Changing an antibody's contacts with a DUF2004 domain-containing protein

The target is a DUF2004 domain-containing protein from a Verrucomicrobiaceae bacterium, and the binder is an antibody Fv with a heavy chain (HC) and a light chain (LC), each numbered sequentially from its first residue.

Target sequence: MSRKKTEIIRKRTQTALDAIKSAHGTRGDEYGATLFVSHHLQEIPGEYWEEHCKTATPTPAQVLGLLELRSDFDDDDDDFSSFDFTLPGEATDYVLCVTINDDGEVEDISMES

Starting binder, the first template: VH: QVQLQQSGAELVKPGASVKISCKASGYTITRIVMNWVKQRPGKGLEWIGQIHLAFGITNYNGKFKGKATLTADKSSSTAYMQFSSLTSEDSAVYFCAREPSYKSLAMDYWGQGTTLTVSS VL: DIQMTQTTSSLSASLGDRVSISCRASQDIDNYLNWYQQKPDGTVKLLIHYASELHSGVPSRFSGSGFGTDYSLTITNLEQEDIATYFCQQADVYPLTFGAGTKLEIK

Here is the predicted structure of the unmutated complex.
């Protein structure tokens, strides 16, 4: 992986995480990060949250703070447009998918399986 | 590229049920919300409800709760709207309309419309 | 429910004219206001979303403005293709609601 490609991935990962945090709770994110948080707070036992957040009742910010990049990029990738995030410990089959256009702007945030 | 193809016109009797389909092509079903809209001549447009095609999450206009049922078949990229206990007030053109699930909050592509006539 | 009012039900104008179509919401809708065009053959297209953002592929002679409860759609340099009915729609609160429409005719 070239140094230039590694830096693009790092910058876009941070762009995606920032966009997720900013979108949560907004009207245009009803089925994105907002749904991801509410779904998993409802479906995952409090024991998981105690382990990972030190509380059985984490805030949305604490849940989103746990997100880990799941996307795998190789040397043949040139567009770096789709970034999948999920919760640690294989707690869910769902991902929060962020798409980024050629201009480096976030186009979509969606919960996907 | 994006296309919404609705099922054909329906002529039915009062008290019957009908199911109208809307097949989506040219995009990923997991990222859209399908809206349904009623149009009667001189009555304007009424929002019936919406369904998220991937998760089946629905939201209804209370006026149409109990009258309309929204479903989706993820494998065929098709949304359905079923009416029950039809009356002449249900005679209208019905549209499906796509709303991207992120940020847009607008119905950016519409189907061609399905005319329903309820005649005794 | 939010009531959307388009007080002008029909409007006549000449080719090349500038027209504005008004829409009022019964409460503040925070710019969650869309404009749609319905052609005489029944086809519907999105023109404007979020009060003033032009939808992809829509000619720049269409524009939206307003805030709070009061919104307008402006069409400049009217063309024959602009013969249609124009609807506003609020996206702030469920149920989603539409104005009654304004029919534009070219004399």
């Amino acid at each position: 992986m070239s140094r230039k490609k590694t830096e693009i991935i790092r910058k876009r990962t941070q762009t995606a995480l920032d966009a997720i945090k900013s979108a949560h709770g907004t009207r245009g994110d009803e089925y994105g990060a907002t749904l991801f948080v509410s779904h998993h707070l409802q479906e995952i036992p409090g024991e998981y949250w105690e382990e990972h957040c030190k509380t059985a009742t984490p805030t949305p910010a604490q849940v989103l703070g746990l997100l880990e990049l799941r996307s795998d990029f190789d040397d043949d990738d040139d567009d770096f447009s789709s970034f999948d995030f999920t919760l640690p410990g294989e707690a869910t089959d769902y991902v929060l998918c962020v798409t980024i256009n050629d201009d480096g702007e976030v186009e979509d945030i969606s919960m996907e399986s | 590229q994006v296309q919404l193809q609705q099922s054909g016109a329906e002529l039915v009797k009062p008290g019957a049920s009908v199911k109208i389909s809307c097949k989506a092509s040219g995009y990923t079903i997991t990222r859209i919300v399908m809206n349904w809209v009623k149009q009667r001549p001189g009555k304007g447009l009424e929002w019936i409800g919406q369904i998220h095609l991937a998760f089946g999450i629905t939201n209804y206009n209370g006026k149409f709760k109990g009258k309309a049922t929204l479903t989706a078949d993820k494998s065929s990229s098709t949304a359905y709207m079923q009416f029950s206990s039809l009356t002449s007030e249900d005679s209208a053109v019905y549209f499906c309309a796509r709303e991207p699930s992120y940020k847009s909050l607008a119905m950016d592509y519409w189907g061609q419309g399905t005319t329903l006539t309820v005649s005794s | 429910d939010i009531q959307m009012t388009q007080t002008t039900s029909s409007l006549s104008a000449s080719l090349g004219d500038r027209v504005s179509i008004s829409c009022r919401a019964s409460q503040d809708i925070d710019n969650y206001l869309n404009w749609y065009q319905q052609k005489p053959d029944g086809t519907v297209k999105l023109l404007i979303h979020y009060a003033s953002e032009l939808h992809s592929g829509v000619p720049s002679r269409f524009s939206g403005s307003g805030f709070g409860t009061d919104y307008s759609l402006t069409i400049t340099n009217l063309e024959q293709e602009d013969i249609a009915t124009y609807f506003c729609q609020q996206a702030d609160v469920y149920p989603l609601t539409f104005g009654a429409g304004t029919k534009l005719e070219i004399k």

All structures and effects here are computed, not measured: each effect rests on how favorably a structure prediction model rates the interface.

With HC Arg31Tyr + LC Tyr32Val, the affinity of the binder for the target is predicted to fall far, so the template stays unchanged. In the template, HC Arg31, in the first heavy-chain loop, forms salt bridges with target Asp108 and Glu112 and a hydrogen bond to Ser110. LC Tyr32, in the first light-chain loop, lies against target Arg27. The model does not settle on a placement for either new side chain. A likely reason for the drop is that tyrosine carries no positive charge to answer the two acidic target residues.

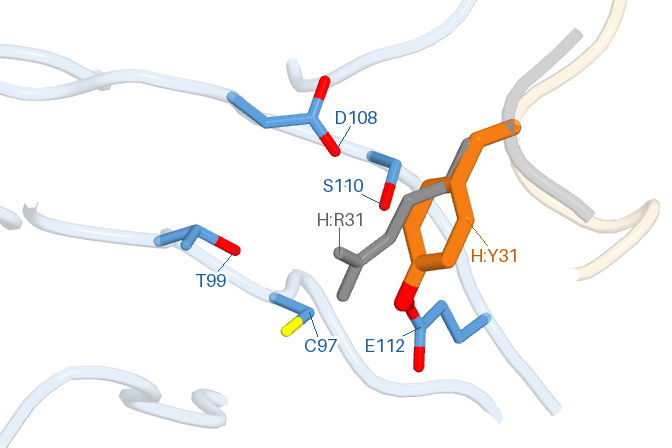
HC Arg31Tyr beside target Asp108, Ser110 and Glu112, with the old side chain in gray, the new one in orange and the target's residues in blue. These views use one predicted model apiece and draw its polar contacts as dashes; the text counts only contacts that most of the models share.

Where HC Ser101His + HC Tyr102Ile + LC Asp92Tyr is made, this binder's affinity is predicted to be roughly preserved, and the template is kept. HC Ser101 and Tyr102 sit in the third heavy-chain loop, the first against target Tyr31 and the second against Glu107, Asp108 and Ile109. His101 now only grazes Glu107 and Asp108, while Ile102 rests on Gly28 and Ile109. In the third light-chain loop, Asp92 gives up its backbone hydrogen bond to target Arg27, and Tyr92 makes only slight contact there. Hydrogen bonds from HC Arg31 and Lys103 disappear too. The contacts do not explain why so many losses cost so little.

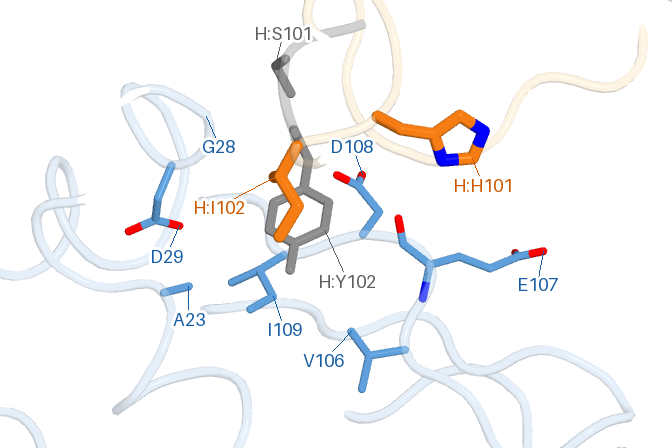
HC Ser101His and HC Tyr102Ile near target Gly28, Glu107, Asp108 and Ile109.

Candidate HC Arg31Thr + HC Lys103Thr + LC Tyr94Leu has a predicted effect that is strongly unfavorable for binding, and the template is not replaced. HC Arg31 again loses its place opposite target Asp108 and Glu112. HC Lys103, in the third heavy-chain loop, had joined target Gly28 backbone to backbone, and LC Tyr94, in the third light-chain loop, had packed against Glu30 and hydrogen-bonded to it. None of the three new side chains is placed with confidence. Threonine, like tyrosine before it, lacks arginine's charge, which may account for part of the drop, though the other two replacements could contribute.

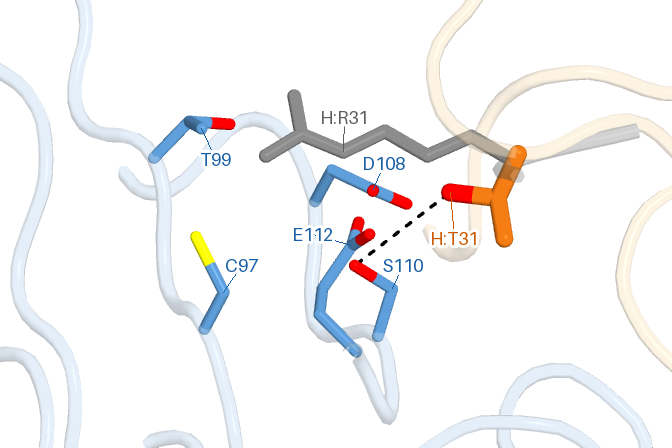
HC Arg31Thr beside target Asp108, Ser110 and Glu112.

HC Phe55Leu + HC Lys103Ser yields a binder that, compared to the template, is predicted to grip the target far less firmly; the template stands. HC Phe55, in the second heavy-chain loop, fills a greasy patch made by target Leu35, Tyr94 and Met111. Lys103 contributes its backbone bond to Gly28. The model gives no dependable position for Leu55 or Ser103. The contacts do not explain so large a drop: leucine is also greasy, and serine still has a backbone.

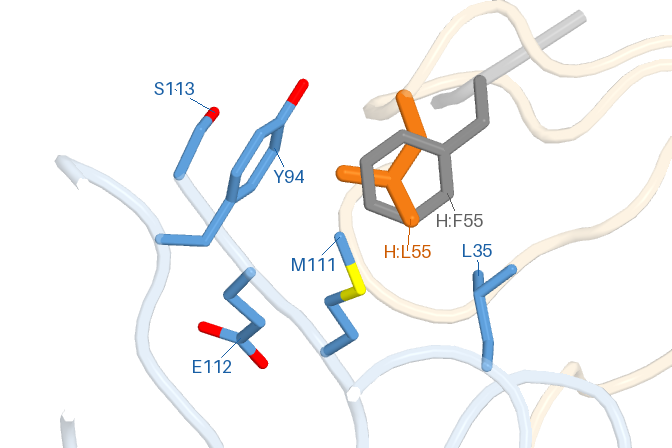
HC Phe55Leu near target Leu35, Tyr94 and Met111.

With LC Tyr32Trp + LC Ala91Tyr, the affinity of the binder for the target is predicted to fall, and the template carries on as before. Both positions face target Arg27. Tyr32 packs against it, and Ala91, in the third light-chain loop, reaches it with a backbone hydrogen bond. Neither new side chain has a reliable placement. Tyrosine is much larger than alanine, so crowding around Arg27 is one possible reason, although the pair was not separated.

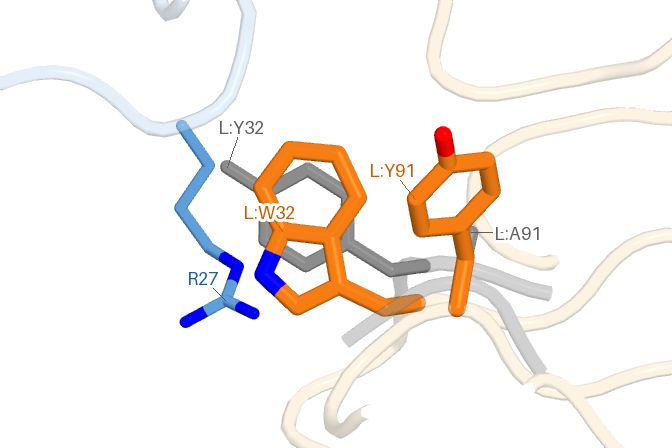
LC Tyr32Trp and LC Ala91Tyr around target Arg27.

Where HC Phe55Ile + HC Leu105Trp is made, this binder's affinity is predicted to slip by a large margin, leaving the template in place. Phe55 is the residue set against target Leu35, Tyr94 and Met111. Leu105, late in the third heavy-chain loop, covers Arg27 and Gly28. After the replacements, the model is unsure where either side chain goes. Tryptophan is far bulkier than leucine and may not fit beside Arg27 and Gly28, but the part played by Ile55 cannot be told apart.

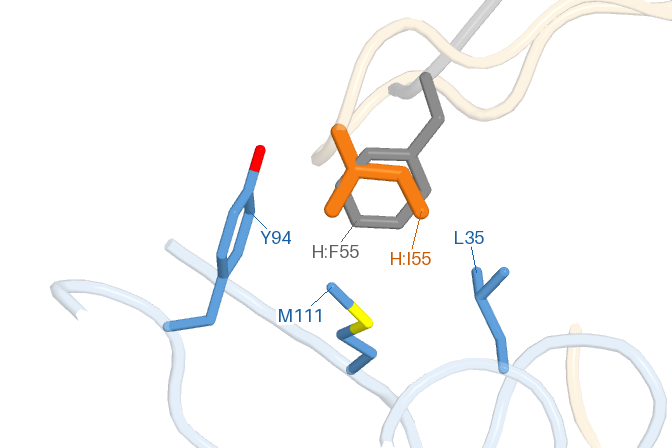
HC Phe55Ile near target Leu35, Tyr94 and Met111.

Candidate HC Val33Ile + HC His52Phe has a predicted effect that is unfavorable for binding, and the template remains. Val33, in the first heavy-chain loop, and His52, in the second, both press on target Tyr31. Neither Ile33 nor Phe52 is positioned with confidence. Both new side chains are larger than the ones they replace, so the space around Tyr31 may be overfilled.

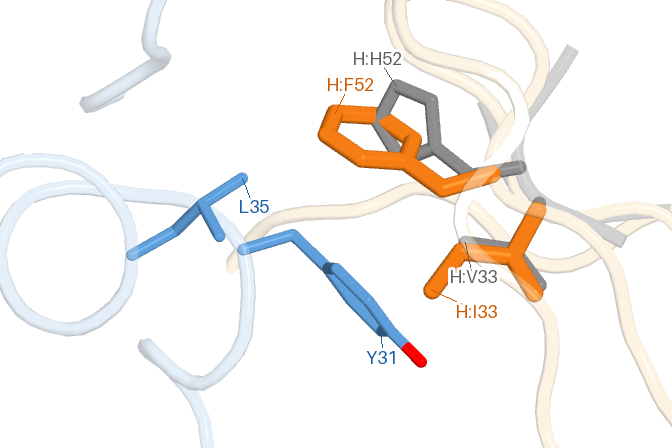
HC Val33Ile and HC His52Phe around target Tyr31 and Leu35.

HC Val33Pro + HC Ser101Gln + HC Ser104Tyr yields a binder that, compared to the template, is predicted to grip the target more firmly, so it becomes the new template. Pro33 and Gln101 both keep the contact with target Tyr31 that their predecessors had. Position 104, in the third heavy-chain loop, has no steady contact before or after. The gains appear at unchanged residues: HC Glu99 forms a salt bridge with target Arg27, and HC Tyr102 reaches Ala23 and bonds backbone to backbone with Gly28. In exchange, the hydrogen bond from Arg31 to Ser110 and the backbone bond from Lys103 to Gly28 are lost. A resettled third heavy-chain loop may explain the gain, but no single replacement can be credited.

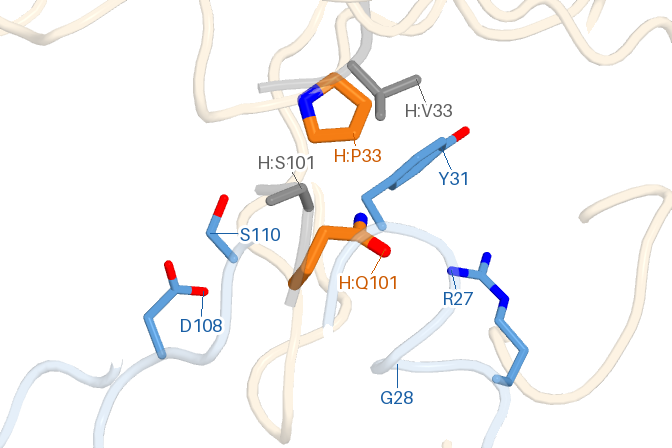
HC Val33Pro and HC Ser101Gln near target Tyr31, with Arg27 and Gly28 nearby.

With HC Pro100Lys + LC Tyr32Trp, the affinity of the binder for the target is predicted to rise, and this pair is carried forward. Pro100, in the third heavy-chain loop, had no steady contact, whereas Lys100 forms a salt bridge with target Glu107. In this template LC Tyr32 no longer holds a steady contact, and Trp32 does not gain one. The new attraction between opposite charges is the likelier source of the improvement, though the two replacements arrived together.

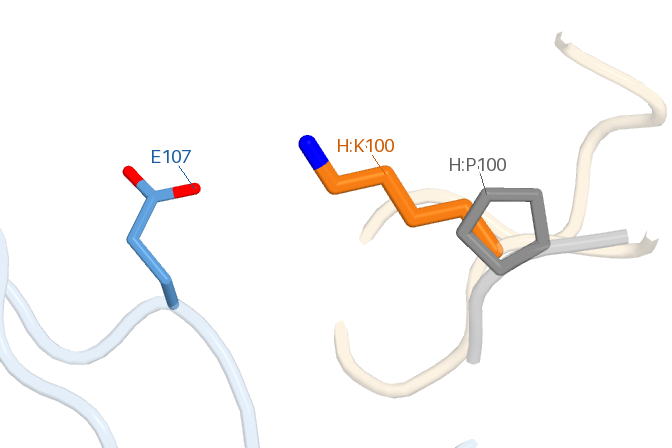
HC Pro100Lys beside target Glu107.

Where HC Ile57Trp + HC Gln101Asn + HC Tyr104Arg is made, this binder's affinity is predicted to slip severely, and the template is retained. Ile57, in the second heavy-chain loop, packs between target Tyr31 and Leu35. Gln101 touches Tyr31, and Tyr104 now hydrogen-bonds to Glu107. None of the replacements has a trustworthy placement. Tryptophan's much greater size at position 57 may be part of the problem, but the three changes cannot be separated.

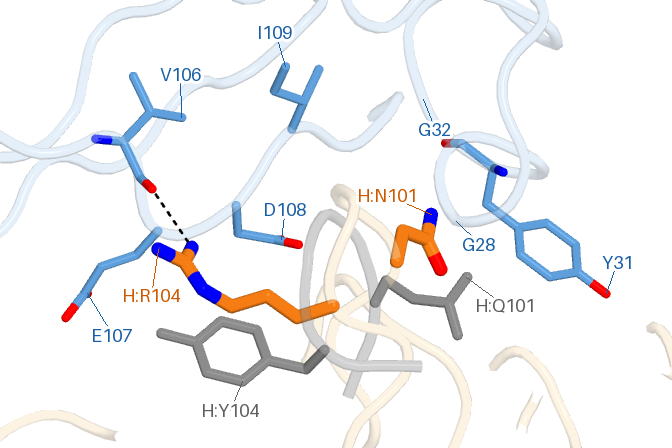
HC Gln101Asn and HC Tyr104Arg near target Tyr31 and Glu107.

Candidate HC Gln101Phe + HC Leu105Val has a predicted effect that is unfavorable for binding, so the template does not change. Phe101 spreads over target Gly28, Glu30 and Tyr31, more than Gln101 covered. Val105 still touches Arg27 but leaves Gly28. Elsewhere, Lys100 adds a salt bridge with Asp108, and LC Trp32 and LC Asp92 both engage Arg27. Against these gains, HC Asn59 loses a hydrogen bond to Glu30, HC Glu99 its salt bridge with Arg27, and LC Tyr94 a hydrogen bond to Arg27. The lost polar contacts may outweigh the new ones.

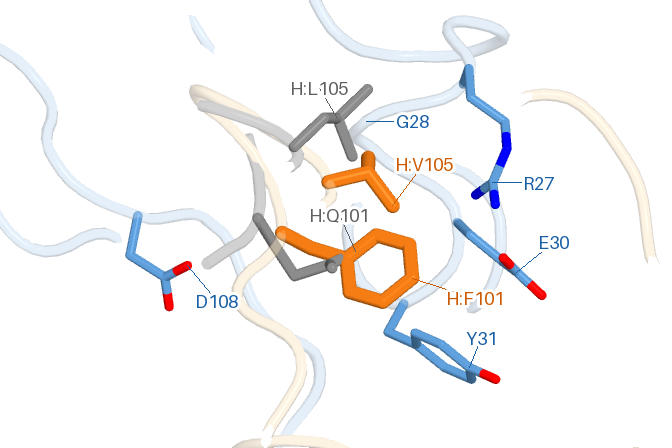
HC Gln101Phe and HC Leu105Val near target Arg27, Gly28, Glu30 and Tyr31.

HC Phe55Met + HC Gln101Val yields a binder that, compared to the template, is predicted to grip the target far less firmly, and the template survives. Locally, little seems wrong: Met55 keeps target Leu35, Tyr94 and Met111 and adds His39, while Val101 still meets Tyr31. LC Asp92 even gains a backbone hydrogen bond to Arg27. The damage lies elsewhere, where Asn59 loses its bond to Glu30, Glu99 its salt bridge with Arg27, and Tyr102 its contact with Ala23. Those losses may explain some of the drop, but not clearly its size.

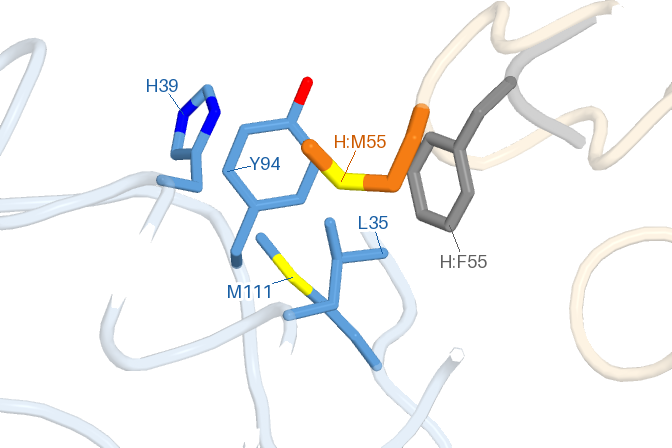
HC Phe55Met among target Leu35, His39, Tyr94 and Met111.

With HC Lys100Thr + HC Leu105Ile, the affinity of the binder for the target is predicted to fall steeply, so the template is left as it was. Ile105 keeps the contacts with target Arg27 and Gly28 that Leu105 made. Thr100, by contrast, has no steady contact where Lys100 formed a salt bridge with Glu107. Losing that positive charge is the most visible reason, although Ile105 is not cleared of blame.

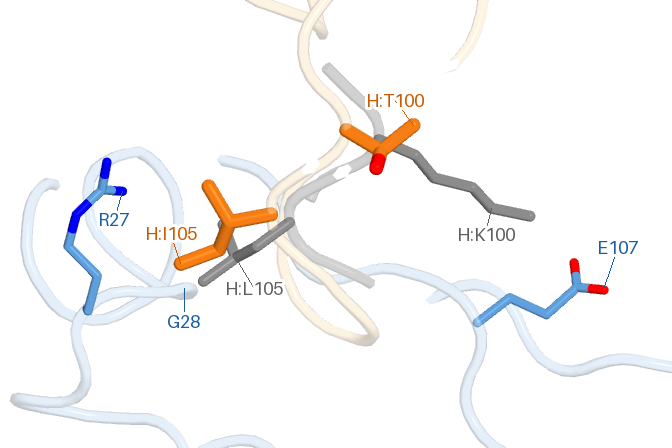
HC Lys100Thr and HC Leu105Ile near target Glu107, Arg27 and Gly28.

Where HC Tyr102Phe + HC Tyr104Met is made, this binder's affinity is predicted to slip a long way, and the template holds. Tyr102 is a hub of the third heavy-chain loop, lying against target Ala23, Val106, Glu107, Asp108 and Ile109 and bonding through its backbone to Gly28. Tyr104 hydrogen-bonds to Glu107. The model cannot place Phe102 or Met104 with confidence. Both replacements remove a polar hydroxyl group near acidic target residues, which may be why the grip weakens.

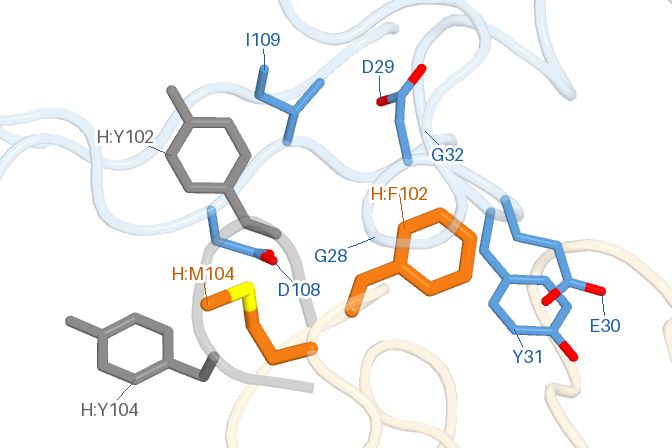
HC Tyr102Phe and HC Tyr104Met, laid onto the earlier design's pose, near target Gly28, Asp108 and Ile109.

Candidate HC Ala54Leu + LC Asp92Gly has a predicted effect that is favorable for binding, and it becomes the template. Ala54, in the second heavy-chain loop, had no steady contact, while Leu54 packs against target Met111. Its neighbor Phe55 also gains contact with His39. LC position 92 makes only slight contact with Arg27 either way, and HC Gln101 loses its contact with Tyr31. The larger greasy side chain meeting Met111 is a plausible reason for the gain, though Gly92 was not tested alone.

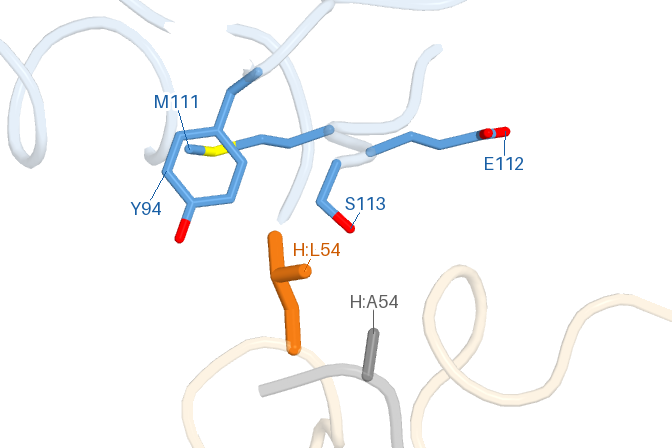
HC Ala54Leu near target Met111, with Tyr94 and Glu112 nearby.

HC Phe55Leu + LC Glu53Lys + LC Ala91Leu yields a binder that, compared to the template, is predicted to grip the target about as firmly, so the template is not replaced. Leu55 keeps target Leu35, His39 and Tyr94 but gives up Met111, while Leu54 newly touches Glu112. Lys53, in the second light-chain loop, has no steady contact, and neither did Glu53. Leu91 preserves the hydrogen bond to Arg27, as expected of a bond made by the backbone. Leucine's greasy character may be enough at position 55 in this setting.

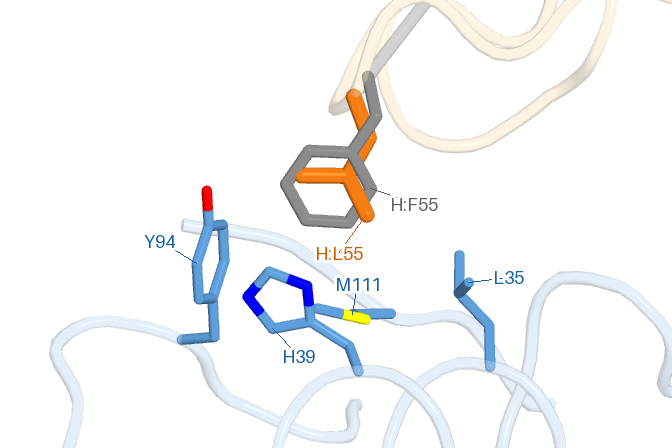
HC Phe55Leu among target Leu35, His39, Tyr94 and Met111.

With HC His52Leu + HC Phe55Leu + LC Ala91Leu, the affinity of the binder for the target is predicted to stay about where it was, and the template is again kept. Leu52 still packs against target Tyr31, and Leu55 retains all four of Phe55's partners: Leu35, His39, Tyr94 and Met111. Leu91 keeps its backbone bond to Arg27. Leu54 adds Glu112, and LC Trp32 and Gly92 add contacts with Arg27. The preserved packing fits the unchanged prediction, though the extra contacts bring no visible benefit.

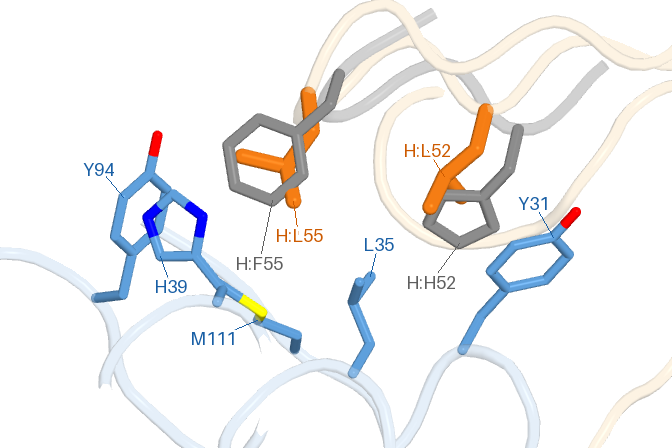
HC His52Leu and HC Phe55Leu near target Tyr31, Leu35, His39, Tyr94 and Met111.

The best design overall is the template that emerged from HC Ala54Leu + LC Asp92Gly. It also carries HC Val33Pro, Pro100Lys, Ser101Gln and Ser104Tyr, and LC Tyr32Trp. It is predicted to bind far better than the starting binder.

Final binder: VH: QVQLQQSGAELVKPGASVKISCKASGYTITRIPMNWVKQRPGKGLEWIGQIHLLFGITNYNGKFKGKATLTADKSSSTAYMQFSSLTSEDSAVYFCAREKQYKYLAMDYWGQGTTLTVSS VL: DIQMTQTTSSLSASLGDRVSISCRASQDIDNWLNWYQQKPDGTVKLLIHYASELHSGVPSRFSGSGFGTDYSLTITNLEQEDIATYFCQQAGVYPLTFGAGTKLEIK

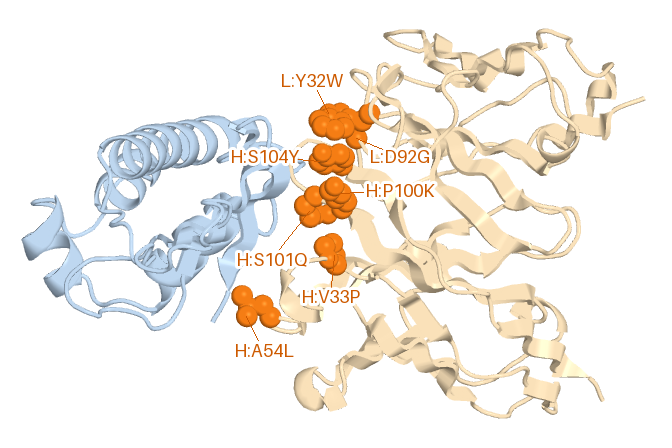
The whole final complex, with the target in pale blue, the binder in pale orange and the side chains that differ from the start shown as orange spheres.

The predictions favor a binder that answers this target's acidic strand with positive charge. HC Arg31 faces target Glu112, and HC Lys100 faces Glu107. Every candidate that removed either charge was predicted to be far worse, though always alongside another change. HC Tyr104 adds a hydrogen bond to Glu107, and Tyr102 packs along the same strand. Replacing both tyrosines together was costly, yet an earlier trio containing Tyr102Ile was nearly neutral, so the need for Tyr102 itself is uncertain.

A second need is greasy packing from the second heavy-chain loop. Position 54 favors leucine against Met111. Position 55 suits phenylalanine against Leu35, His39, Tyr94 and Met111. Leucine there was tolerated once Leu54 was present, but appeared in a much weaker pair before that, and isoleucine and methionine appeared only in much weaker pairs.

Around target Tyr31, modest side chains at HC positions 33, 52 and 57 are the safer choice. Proline at 33 and leucine at 52 fit the better or neutral candidates, while bulkier replacements came with losses. At HC position 105, leucine over Arg27 and Gly28 is best left alone, since valine, isoleucine and tryptophan all appeared in weaker candidates.

On the light chain, LC Ala91 meets Arg27 through its backbone, so leucine is tolerated there, while tyrosine came with a loss. LC Tyr94, beside Arg27 and Glu30, is worth keeping, though its one replacement was never tested alone. Above all, the predictions warn against giving up charge opposite the acidic residues, forcing large rings into filled spaces, and judging a replacement by its local contacts alone.